# Substitutions in an antibody Fv against a TraQ family protein

The target is a TraQ conjugal transfer family protein from Aureivirga, and the sequence used here may be just one domain of it.

Target sequence: MRKYMIYLVLSVLFLMSCNSDDENPNFSITASYYQNIIVNTDTEIEVLIIPVENSIDSVYYYSYQLNGAGQVRIKDGDELQPGDEFETERLTSAFIFTPTQLGANYLNFTIHNNNSSREFEIFYDVIAE

The binding site is a largely polar surface made of strands and neighboring loops, some of them carrying acidic side chains. The binder is an antibody Fv, numbered sequentially along each chain. Every structure and binding outcome below is a computed prediction, not a laboratory measurement.

Starting design: VH: EVQLVESGGGLVKPGGSLKLSCTASGFIFKIWDMSWVRQTPEKRLEWVAFISKGGSKKYYPDTVKGRFTISRDNAENTLYLQMSSLKSEDTAIYYCARLQAKTLAYWGLGTTLTVSS VL: DIQMTQSPSSLSASLGGRVTITCKASQDISYRAAWYQHKPGKGPRLLIHYATSLQPGIPSRFSGSGSGRDYSFSISNLEPEDVATYYCLQFYSGFSFGAGTKLELK

Backbone model:
């Protein structure tokens, strides 16, 4: 099997402003991921953090929760367990999800700094090869 | 370390009022949604109030709507529950809780309200 | 309102044993279930989130499963510290708790 060309679903998550209902958040996020993925096959999640102009925050913390089964790791880095925090000063981060359960899998990310928090959720439809 | 400490519980007659407080430490209070949950004498847990991180959204179950008001002071890291028109069925241990990932992730130790004639 | 029917109401089991507690939601809650441990004089402790995710610092002998309306929680290799009351919670629409399961060791 060569490579999947398309199940690119660009999900532009407008910042979880519906989840951050009454704050002036000091960052927004954009995430890029696939929805239809193959079991036991790595899939990339790219996250871009967009600070507001003149933000003083430089450190961000990621964590995730998974309904389903599989491994989440930092691209070219260590595995994360659900609820573990990954600290970074980078505005662009990439994660690898390797699903091990067919069907619906849900991956929820929480991202925060000292002034704001955001959440987004990815739905995956995991199929057999 | 996340710490939540409730206070202000006591003995109140039916029809009375009482205000509970919850002081937060060990985390950045203003960026998290908060709730109050109570445990009845029958050991049931019941959600009683929600407030958004900025304080603009407040939700209540019908059992307390119109009688209870949740509020917060983000400058003082304090959550409040103003209770009025108290009934005997409001007797409970009241917990404050911090939300994370849409659930009640961290809880305080509780403060006891007894409503009795 | 979503009702969570938790079974059993009480359990008695031996050290090193295994117990399973169930919750049935009155409607599909799409994996939005959590499990809590509650000991007298303390606040409830989140053990399992999103039906299956073991929380940091919680021993791996705790586990959760389920989907749709039907959810299960298990403790293997029971220890004395596991004596507590356990609650399920749905967070699909508002918050609703199961009635609780009191676990004792025999």
């Amino acid at each position: 099997m060569r490579k999947y060309m398309i199940y690119l679903v660009l999900s532009v998550l407008f910042l979880m402003s519906c989840n951050s209902d009454d704050e002036n958040p000091n960052f927004s996020i954009t995430a890029s991921y696939y929805q239809n993925i193959i079991v036991n096959t790595d899939t990339e999640i790219e996250v871009l953090i967009i600070p507001v102009e003149n933000s003083i925050d430089s450190v961000y913390y990621y964590s995730y929760q998974l309904n389903g089964a599989g491994q989440v790791r930092i691209k070219d880095g260590d595995e994360l367990q659900p609820g573990d925090e990954f600290e970074t000063e980078r505005l662009t981060s990439a994660f690898i999800f390797t699903p091990t359960q067919l069907g619906a899998n849900y991956l929820n990310f929480t991202i925060h700094n000292n002034n704001s928090s955001r959440e987004f959720e990815i739905f995956y439809d995991v199929i057999a090869e | 370390e996340v710490q939540l400490v409730e206070s202000g519980g006591g003995l109140v007659k039916p029809g009375g009022s009482l205000k509970l407080s919850c002081t937060a430490s060990g985390f950045i209070f203003k960026i998290w949604d908060m709730s109050w949950v109570r445990q009845t004498p029958e050991k049931r847990l019941e959600w009683v109030a929600f407030i958004s991180k900025g304080g603009s959204k407040k939700y209540y179950p019908d059992t307390v709507k119109g009688r209870f008001t949740i509020s917060r002071d983000n400058a003082e890291n304090t959550l409040y529950l103003q209770m009025s028109s108290l009934k005997s069925e409001d007797t409970a241990i009241y917990y404050c809780a911090r939300l994370q990932a849409k659930t009640l992730a961290y809880w305080g130790l509780g403060t006891t309200l007894t409503v009795s004639s | 309102d979503i009702q969570m029917t938790q079974s059993p109401s009480s359990l008695s089991a031996s050290l090193g044993g295994r117990v399973t507690i169930t919750c049935k939601a009155s409607q599909d809650i799409s994996y939005r279930a959590a499990w809590y441990q509650h000991k007298p004089g303390k606040g409830p402790r989140l053990l399992i989130h999103y039906a299956t995710s073991l929380q940091p610092g919680i021993p791996s002998r705790f586990s959760g499963s389920g989907s749709g309306r039907d959810y299960s929680f298990s403790i293997s290799n029971l220890e004395p510290e596991d004596v507590a009351t356990y609650y399920c919670l749905q967070f699909y629409s508002g918050f609703s708790f199961g009635a609780g399961t009191k676990l004792e060791l025999k």

In the starting model, heavy-chain CDR-H1 lies against the target from Thr110 to Ser117, CDR-H2 reaches target Asp21, and CDR-H3 meets target Glu119. Light-chain CDR-L2 runs along target Gln65, Leu66 and Asn67, while CDR-L1 touches target Asn67, Tyr106 and Glu121. This design is the first lead, and each variant is made from the current lead and compared with it.

## 1. Heavy-chain Ser56→Glu

Would heavy-chain Ser56→Glu be worth keeping? No, predicted binding declines, and the starting design remains the lead.

Ser56, in CDR-H2, only grazes target Asp21. Glutamate puts a longer, negatively charged side chain beside the target's acidic run of Asp21, Asp22 and Glu23. Repulsion is a plausible cause, though the variant has no reliable pose to confirm it.

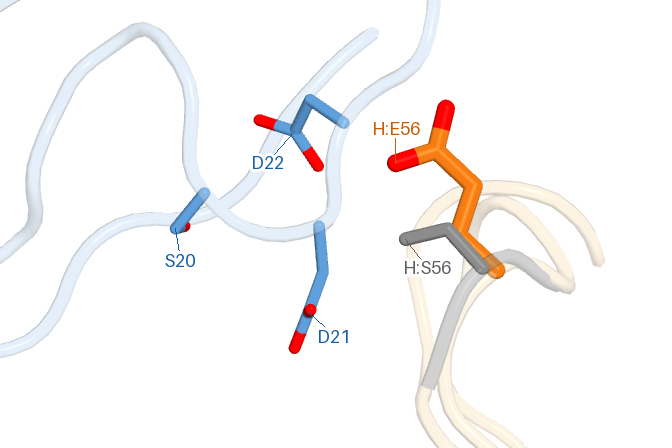
Heavy-chain Ser56→Glu is shown with the old side chain in gray, the new one in orange, and target Ser20, Asp21 and Asp22 in blue. In every panel, a dashed line is a polar contact in that particular model; the text counts only contacts that most of the models share.

## 2. Light-chain Ala51→Phe/Ser53→Gly

Following light-chain Ala51→Phe/Ser53→Gly, how does the binder compare with the current lead? It is predicted to bind worse, so neither substitution is kept.

In the lead's CDR-L2, Ala51 brushes target Asn67, and Ser53 hydrogen-bonds to target Gln65 and the backbone of Leu66. Phenylalanine adds bulk that may not fit, while glycine removes a hydroxyl and may loosen the loop. The variant cannot be placed with confidence, and either change could be responsible.

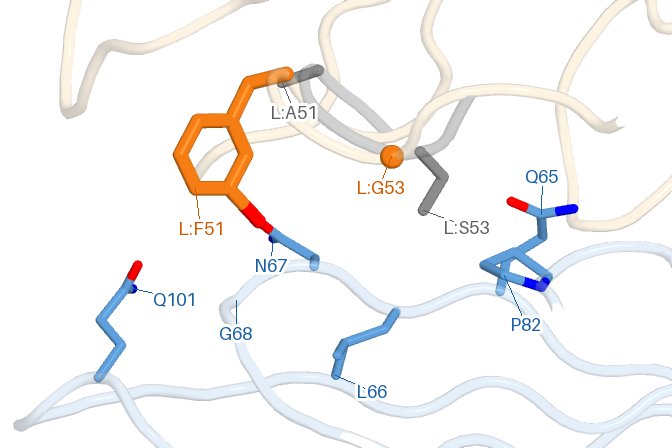
Light-chain Ala51→Phe/Ser53→Gly is shown near target Gln65, Leu66, Asn67 and Pro82.

## 3. Light-chain Tyr50→Arg/Ser53→Gly

Is light-chain Tyr50→Arg/Ser53→Gly likely to make the binder stickier? No, it is predicted to be less sticky, and the lead stands.

Tyr50 rests against target Asn67 and Asn108, and its backbone hydrogen-bonds to Asn67. Arginine trades that flat ring for a flexible, charged chain, and no dependable pose emerges. Because the previous variant also carries Ser53→Gly, losing the serine may be a shared cause, but it is not tested alone.

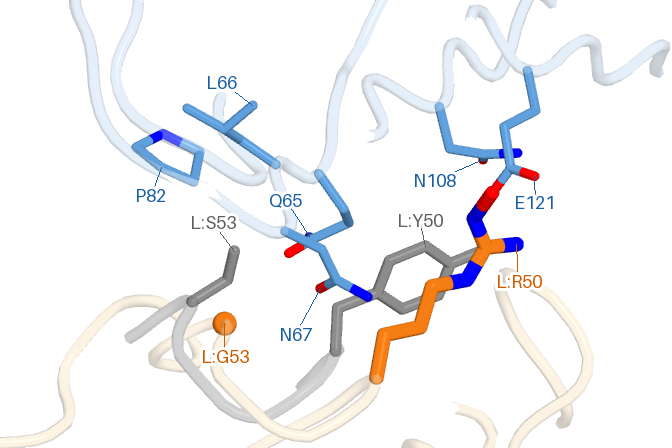
Light-chain Tyr50→Arg/Ser53→Gly appears with target Gln65, Leu66, Asn67, Asn108 and Glu121.

## 4. Heavy-chain Asp33→Glu/Thr103→Gly

Could heavy-chain Asp33→Glu/Thr103→Gly cost the binder some of its grip? No, the predicted grip tightens, and this variant becomes the current lead.

Neither position 33 in CDR-H1 nor position 103 in CDR-H3 touches the target consistently, before or after. Elsewhere, heavy-chain Lys57 stops packing against target Asp21, so the contacts do not explain the gain. An effect on loop shape is possible, and neither substitution can be credited separately.

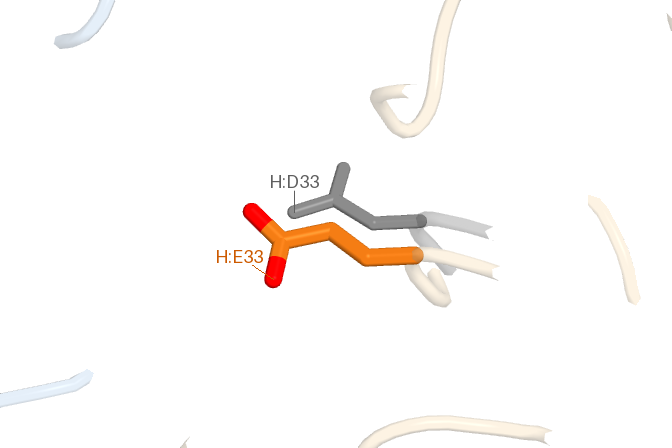
Heavy-chain Asp33→Glu is shown with no target residue close enough to draw.

## 5. Heavy-chain Ala101→Val/light-chain Thr52→Leu

Is the effect of heavy-chain Ala101→Val/light-chain Thr52→Leu on affinity positive, negative, or null? The computed effect is strongly negative, and the pair is dropped.

In the lead, the backbone of heavy-chain Ala101 hydrogen-bonds to target Glu119, and light-chain Thr52 hydrogen-bonds to the target backbone at Leu66 and Gly68. Leucine has no hydroxyl to offer, and branched valine may crowd CDR-H3. The variant yields no trustworthy pose, and the two effects cannot be separated.

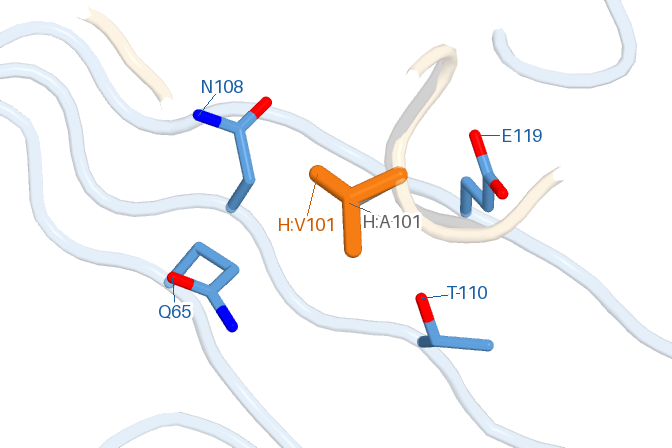
Heavy-chain Ala101→Val is shown among target Gln65, Asn108, Thr110 and Glu119.

## 6. Light-chain His49→Asn

If light-chain His49→Asn were adopted, would it be worth keeping? Not especially; predicted binding barely changes, so histidine stays.

Both side chains pack against target Gln65 from this framework position, which suggests that a smaller polar residue can do the same job. Next door, light-chain Tyr50 gains packing against target Asn108 and loses a hydrogen bond to target Glu121, changes that may offset each other.

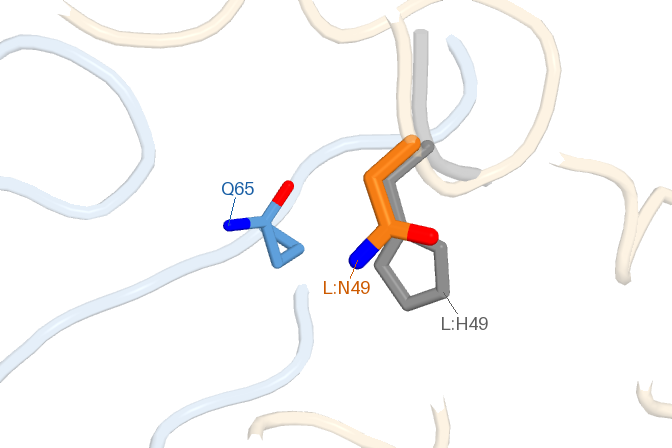
Light-chain His49→Asn is shown beside target Gln65.

## 7. Heavy-chain Ala101→Ser/light-chain Ala51→His

With heavy-chain Ala101→Ser/light-chain Ala51→His, how does binding compare with that of the current lead? It is predicted to be far worse, and both alanines stay.

Heavy-chain Ala101 bonds to target Glu119 through its backbone, and light-chain Ala51 only skims target Asn67. Both replacements are larger and more polar, and may lack room or hydrogen-bond partners. The variant's placement is uncertain, and either substitution could account for the loss.

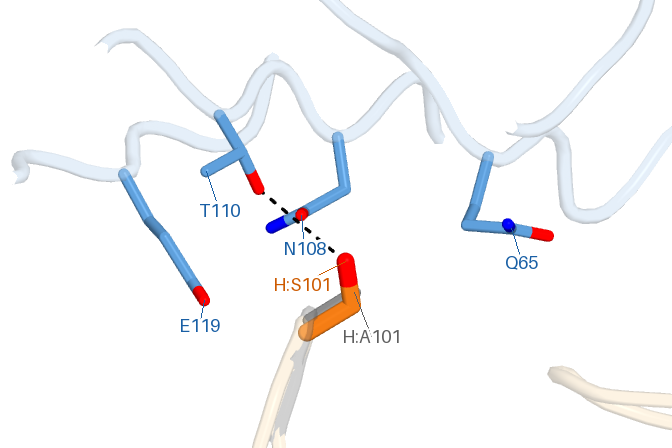
Heavy-chain Ala101→Ser appears with target Gln65, Asn108, Thr110 and Glu119.

## 8. Heavy-chain Gly54→Glu/light-chain Tyr50→Glu

Is heavy-chain Gly54→Glu/light-chain Tyr50→Glu likely to give a stickier binder? No, it is expected to be much less sticky, and the lead is unchanged.

The backbone of heavy-chain Gly54 hydrogen-bonds to target Asp22. Light-chain Tyr50 holds target Asn67 through packing and a backbone hydrogen bond, and also hydrogen-bonds to target Glu121. Each glutamate would therefore land near a target carboxylate. Repulsion and loss of the ring are reasonable suspects, although no convincing pose is available.

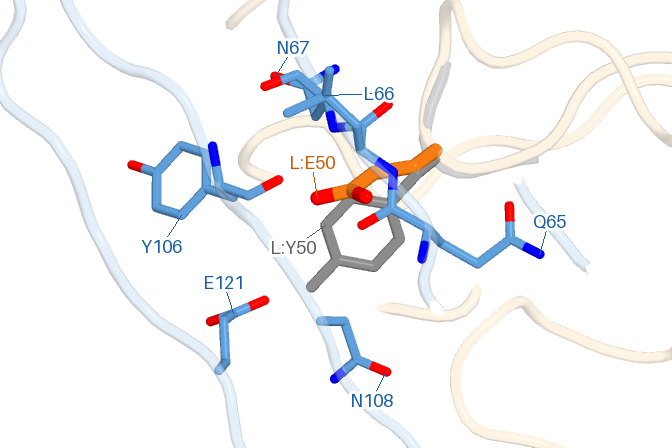
Light-chain Tyr50→Glu is laid onto the earlier design's pose, near target Asn67, Tyr106, Asn108 and Glu121.

## 9. Heavy-chain Gln100→Tyr

Could heavy-chain Gln100→Tyr loosen the binder's grip? No, the modelled grip tightens, and the variant becomes the current lead.

Gln100, in CDR-H3, hydrogen-bonds to target Ser63. Tyrosine keeps that bond and adds packing against target Ser63, Gln65 and Thr110. The gain probably comes from covering more of the strand surface while retaining a polar tip. Elsewhere, heavy-chain Lys30 gains a hydrogen bond to target Asn115, and light-chain Tyr50 gains packing against target Asn108.

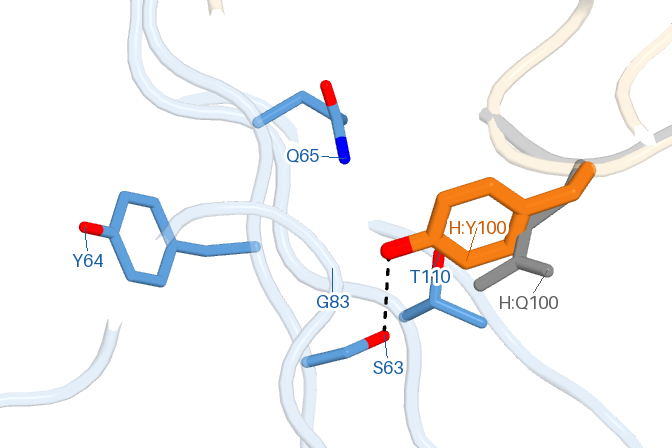
Heavy-chain Gln100→Tyr is shown near target Ser63, Gln65 and Thr110.

## 10. Heavy-chain Ser52→Thr

Is the effect of heavy-chain Ser52→Thr on affinity positive, negative, or null? The predicted effect is roughly null, and serine is retained.

Ser52, in CDR-H2, hydrogen-bonds to target Asp21 and Asp22. Threonine also has a hydroxyl but makes no lasting target contact, and the bond from heavy-chain Lys30 to target Asn115 disappears too. These losses do not explain an unchanged outcome; perhaps water replaces such bonds at little cost.

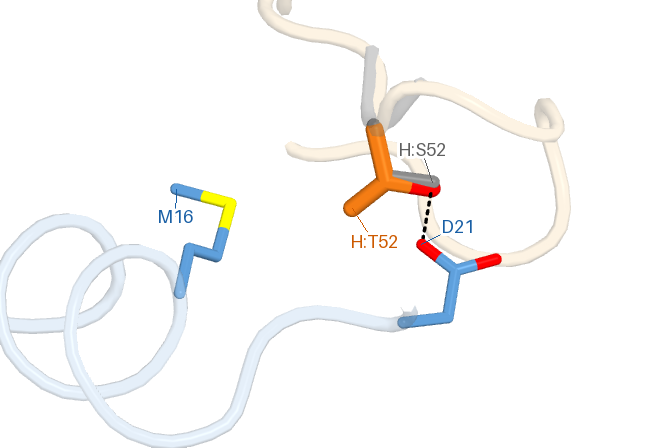
Heavy-chain Ser52→Thr is shown near target Met16 and Asp21, with the old binder laid onto the new pose.

## 11. Heavy-chain Ala101→Asp

Would heavy-chain Ala101→Asp be worth adopting? No, predicted binding declines sharply, and alanine stays.

In the current lead, Ala101 lightly touches target Gln65, Asn108, Thr110 and Glu119. Aspartate would bring bulk and a negative charge next to Glu119, and the variant finds no reliable pose. The valine and serine variants also fare far worse, so limited room may be the common problem, with charge an added penalty here. Only aspartate, however, is tested alone.

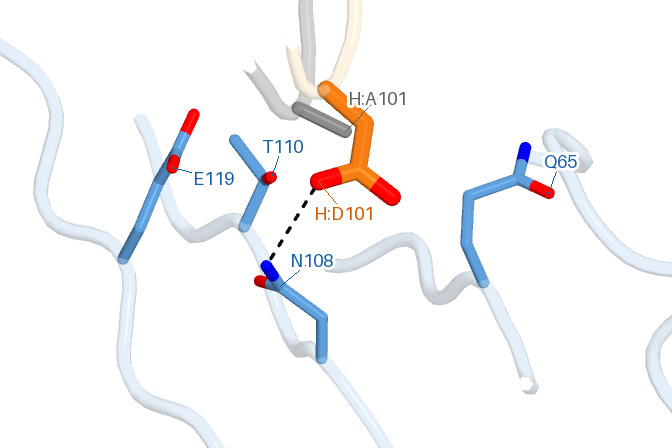
Heavy-chain Ala101→Asp is shown among target Gln65, Asn108, Thr110 and Glu119.

## 12. Light-chain Tyr31→Phe

Following light-chain Tyr31→Phe, how does the binder compare with the current lead? It is predicted to bind better and takes over as the lead.

Tyr31, in CDR-L1, lies against target Asn67 and Tyr106 and hydrogen-bonds to target Glu121. Phenylalanine keeps the packing without the bond, suggesting that the hydroxyl does not repay the cost of shedding its water. Heavy-chain Lys53 also gains a salt bridge with target Glu23, while light-chain Tyr50 loses its packing against target Asn108, so the benefit may not be entirely local.

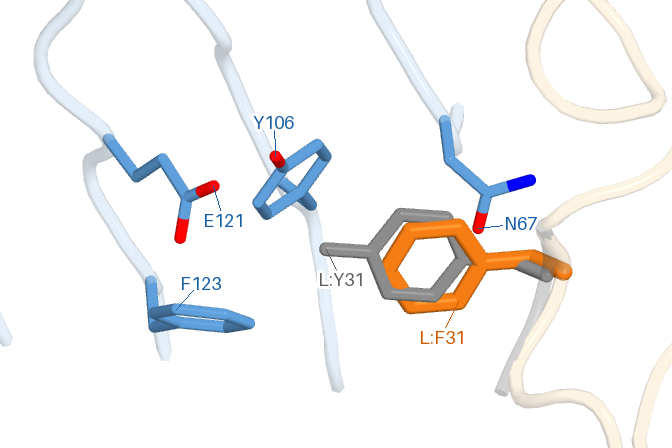
Light-chain Tyr31→Phe appears with target Asn67, Tyr106, Glu121 and Phe123.

## 13. Heavy-chain Tyr100→Phe

Is heavy-chain Tyr100→Phe likely to make the binder stickier? No, it is predicted to be far less sticky, and tyrosine stays.

Tyr100 hydrogen-bonds to target Ser63 and rests against target Gln65 and Thr110. Phenylalanine lacks only the hydroxyl, yet the variant can no longer be placed confidently. Since glutamine and tyrosine both bond to Ser63, that polar link appears to anchor the position, with ring packing as a further benefit.

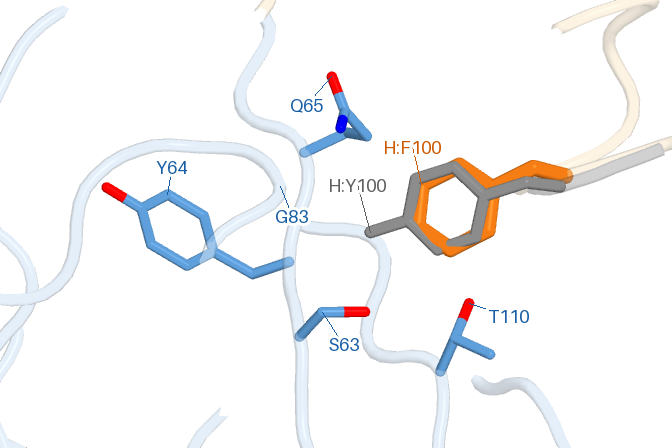
Heavy-chain Tyr100→Phe is shown near target Ser63, Gln65 and Thr110.

## 14. Light-chain Ala33→Leu

Could light-chain Ala33→Leu cost the binder some grip? No, the predicted grip stays about as before, and the substitution is not carried forward.

Neither alanine nor leucine makes a persistent target contact from this CDR-L1 position. The extra hydrophobic bulk seems to be tolerated without adding to the interface.

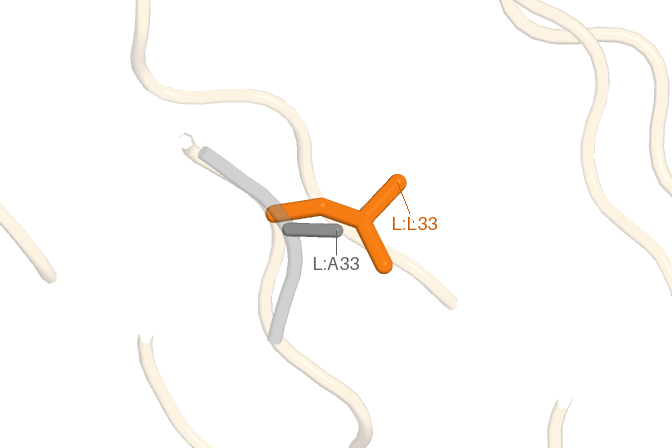
Light-chain Ala33→Leu is shown with no target residue near enough to draw.

## The final design and what the target favors

The best design is variant 12, which carries heavy-chain Asp33→Glu/Gln100→Tyr/Thr103→Gly and light-chain Tyr31→Phe. It is predicted to bind far better than the starting design, and its interface is modelled with moderate confidence.

Final design: VH: EVQLVESGGGLVKPGGSLKLSCTASGFIFKIWEMSWVRQTPEKRLEWVAFISKGGSKKYYPDTVKGRFTISRDNAENTLYLQMSSLKSEDTAIYYCARLYAKGLAYWGLGTTLTVSS VL: DIQMTQSPSSLSASLGGRVTITCKASQDISFRAAWYQHKPGKGPRLLIHYATSLQPGIPSRFSGSGSGRDYSFSISNLEPEDVATYYCLQFYSGFSFGAGTKLELK

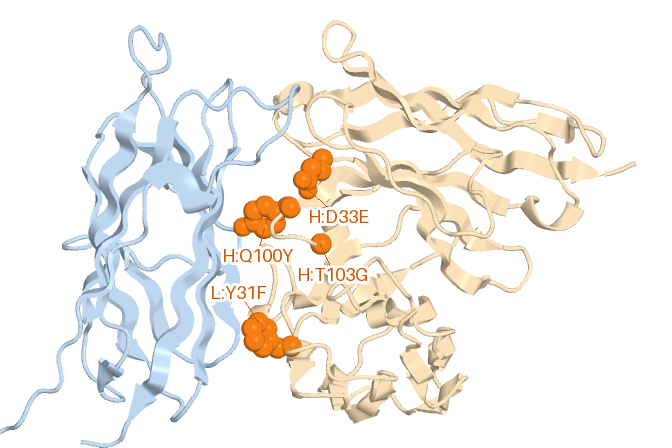
The final complex is shown with the target in pale blue, the binder in pale orange, and side chains that differ from the start as orange spheres.

On the target's strands, the predictions favor aromatic rings, with a hydroxyl judged position by position. Heavy-chain position 100 does best with tyrosine, which bonds to target Ser63 while covering Gln65 and Thr110. Light-chain position 31 prefers phenylalanine against target Asn67 and Tyr106. Light-chain Tyr50, Thr52 and Ser53 seem worth preserving along target Gln65 to Asn67, though the evidence comes from paired substitutions. Heavy-chain Ile31 and Trp32 supply hydrophobic packing around target His112, but alternatives are untested.

Near the target's acidic residues, the favored design uses small or positively charged side chains. Heavy-chain Ser52, Gly54, Gly55 and Ser56 hydrogen-bond to target Asp22, while heavy-chain Lys53 and Lys102 pair with target Glu23 and Glu119, respectively. Away from direct contact, heavy-chain Glu33 and Gly103 are favored as a pair.

The predictions argue against adding negative charge beside the target's carboxylates and against removing the polar tip of heavy-chain Tyr100. They also favor keeping heavy-chain Ala101 small and, more tentatively, light-chain Ala51.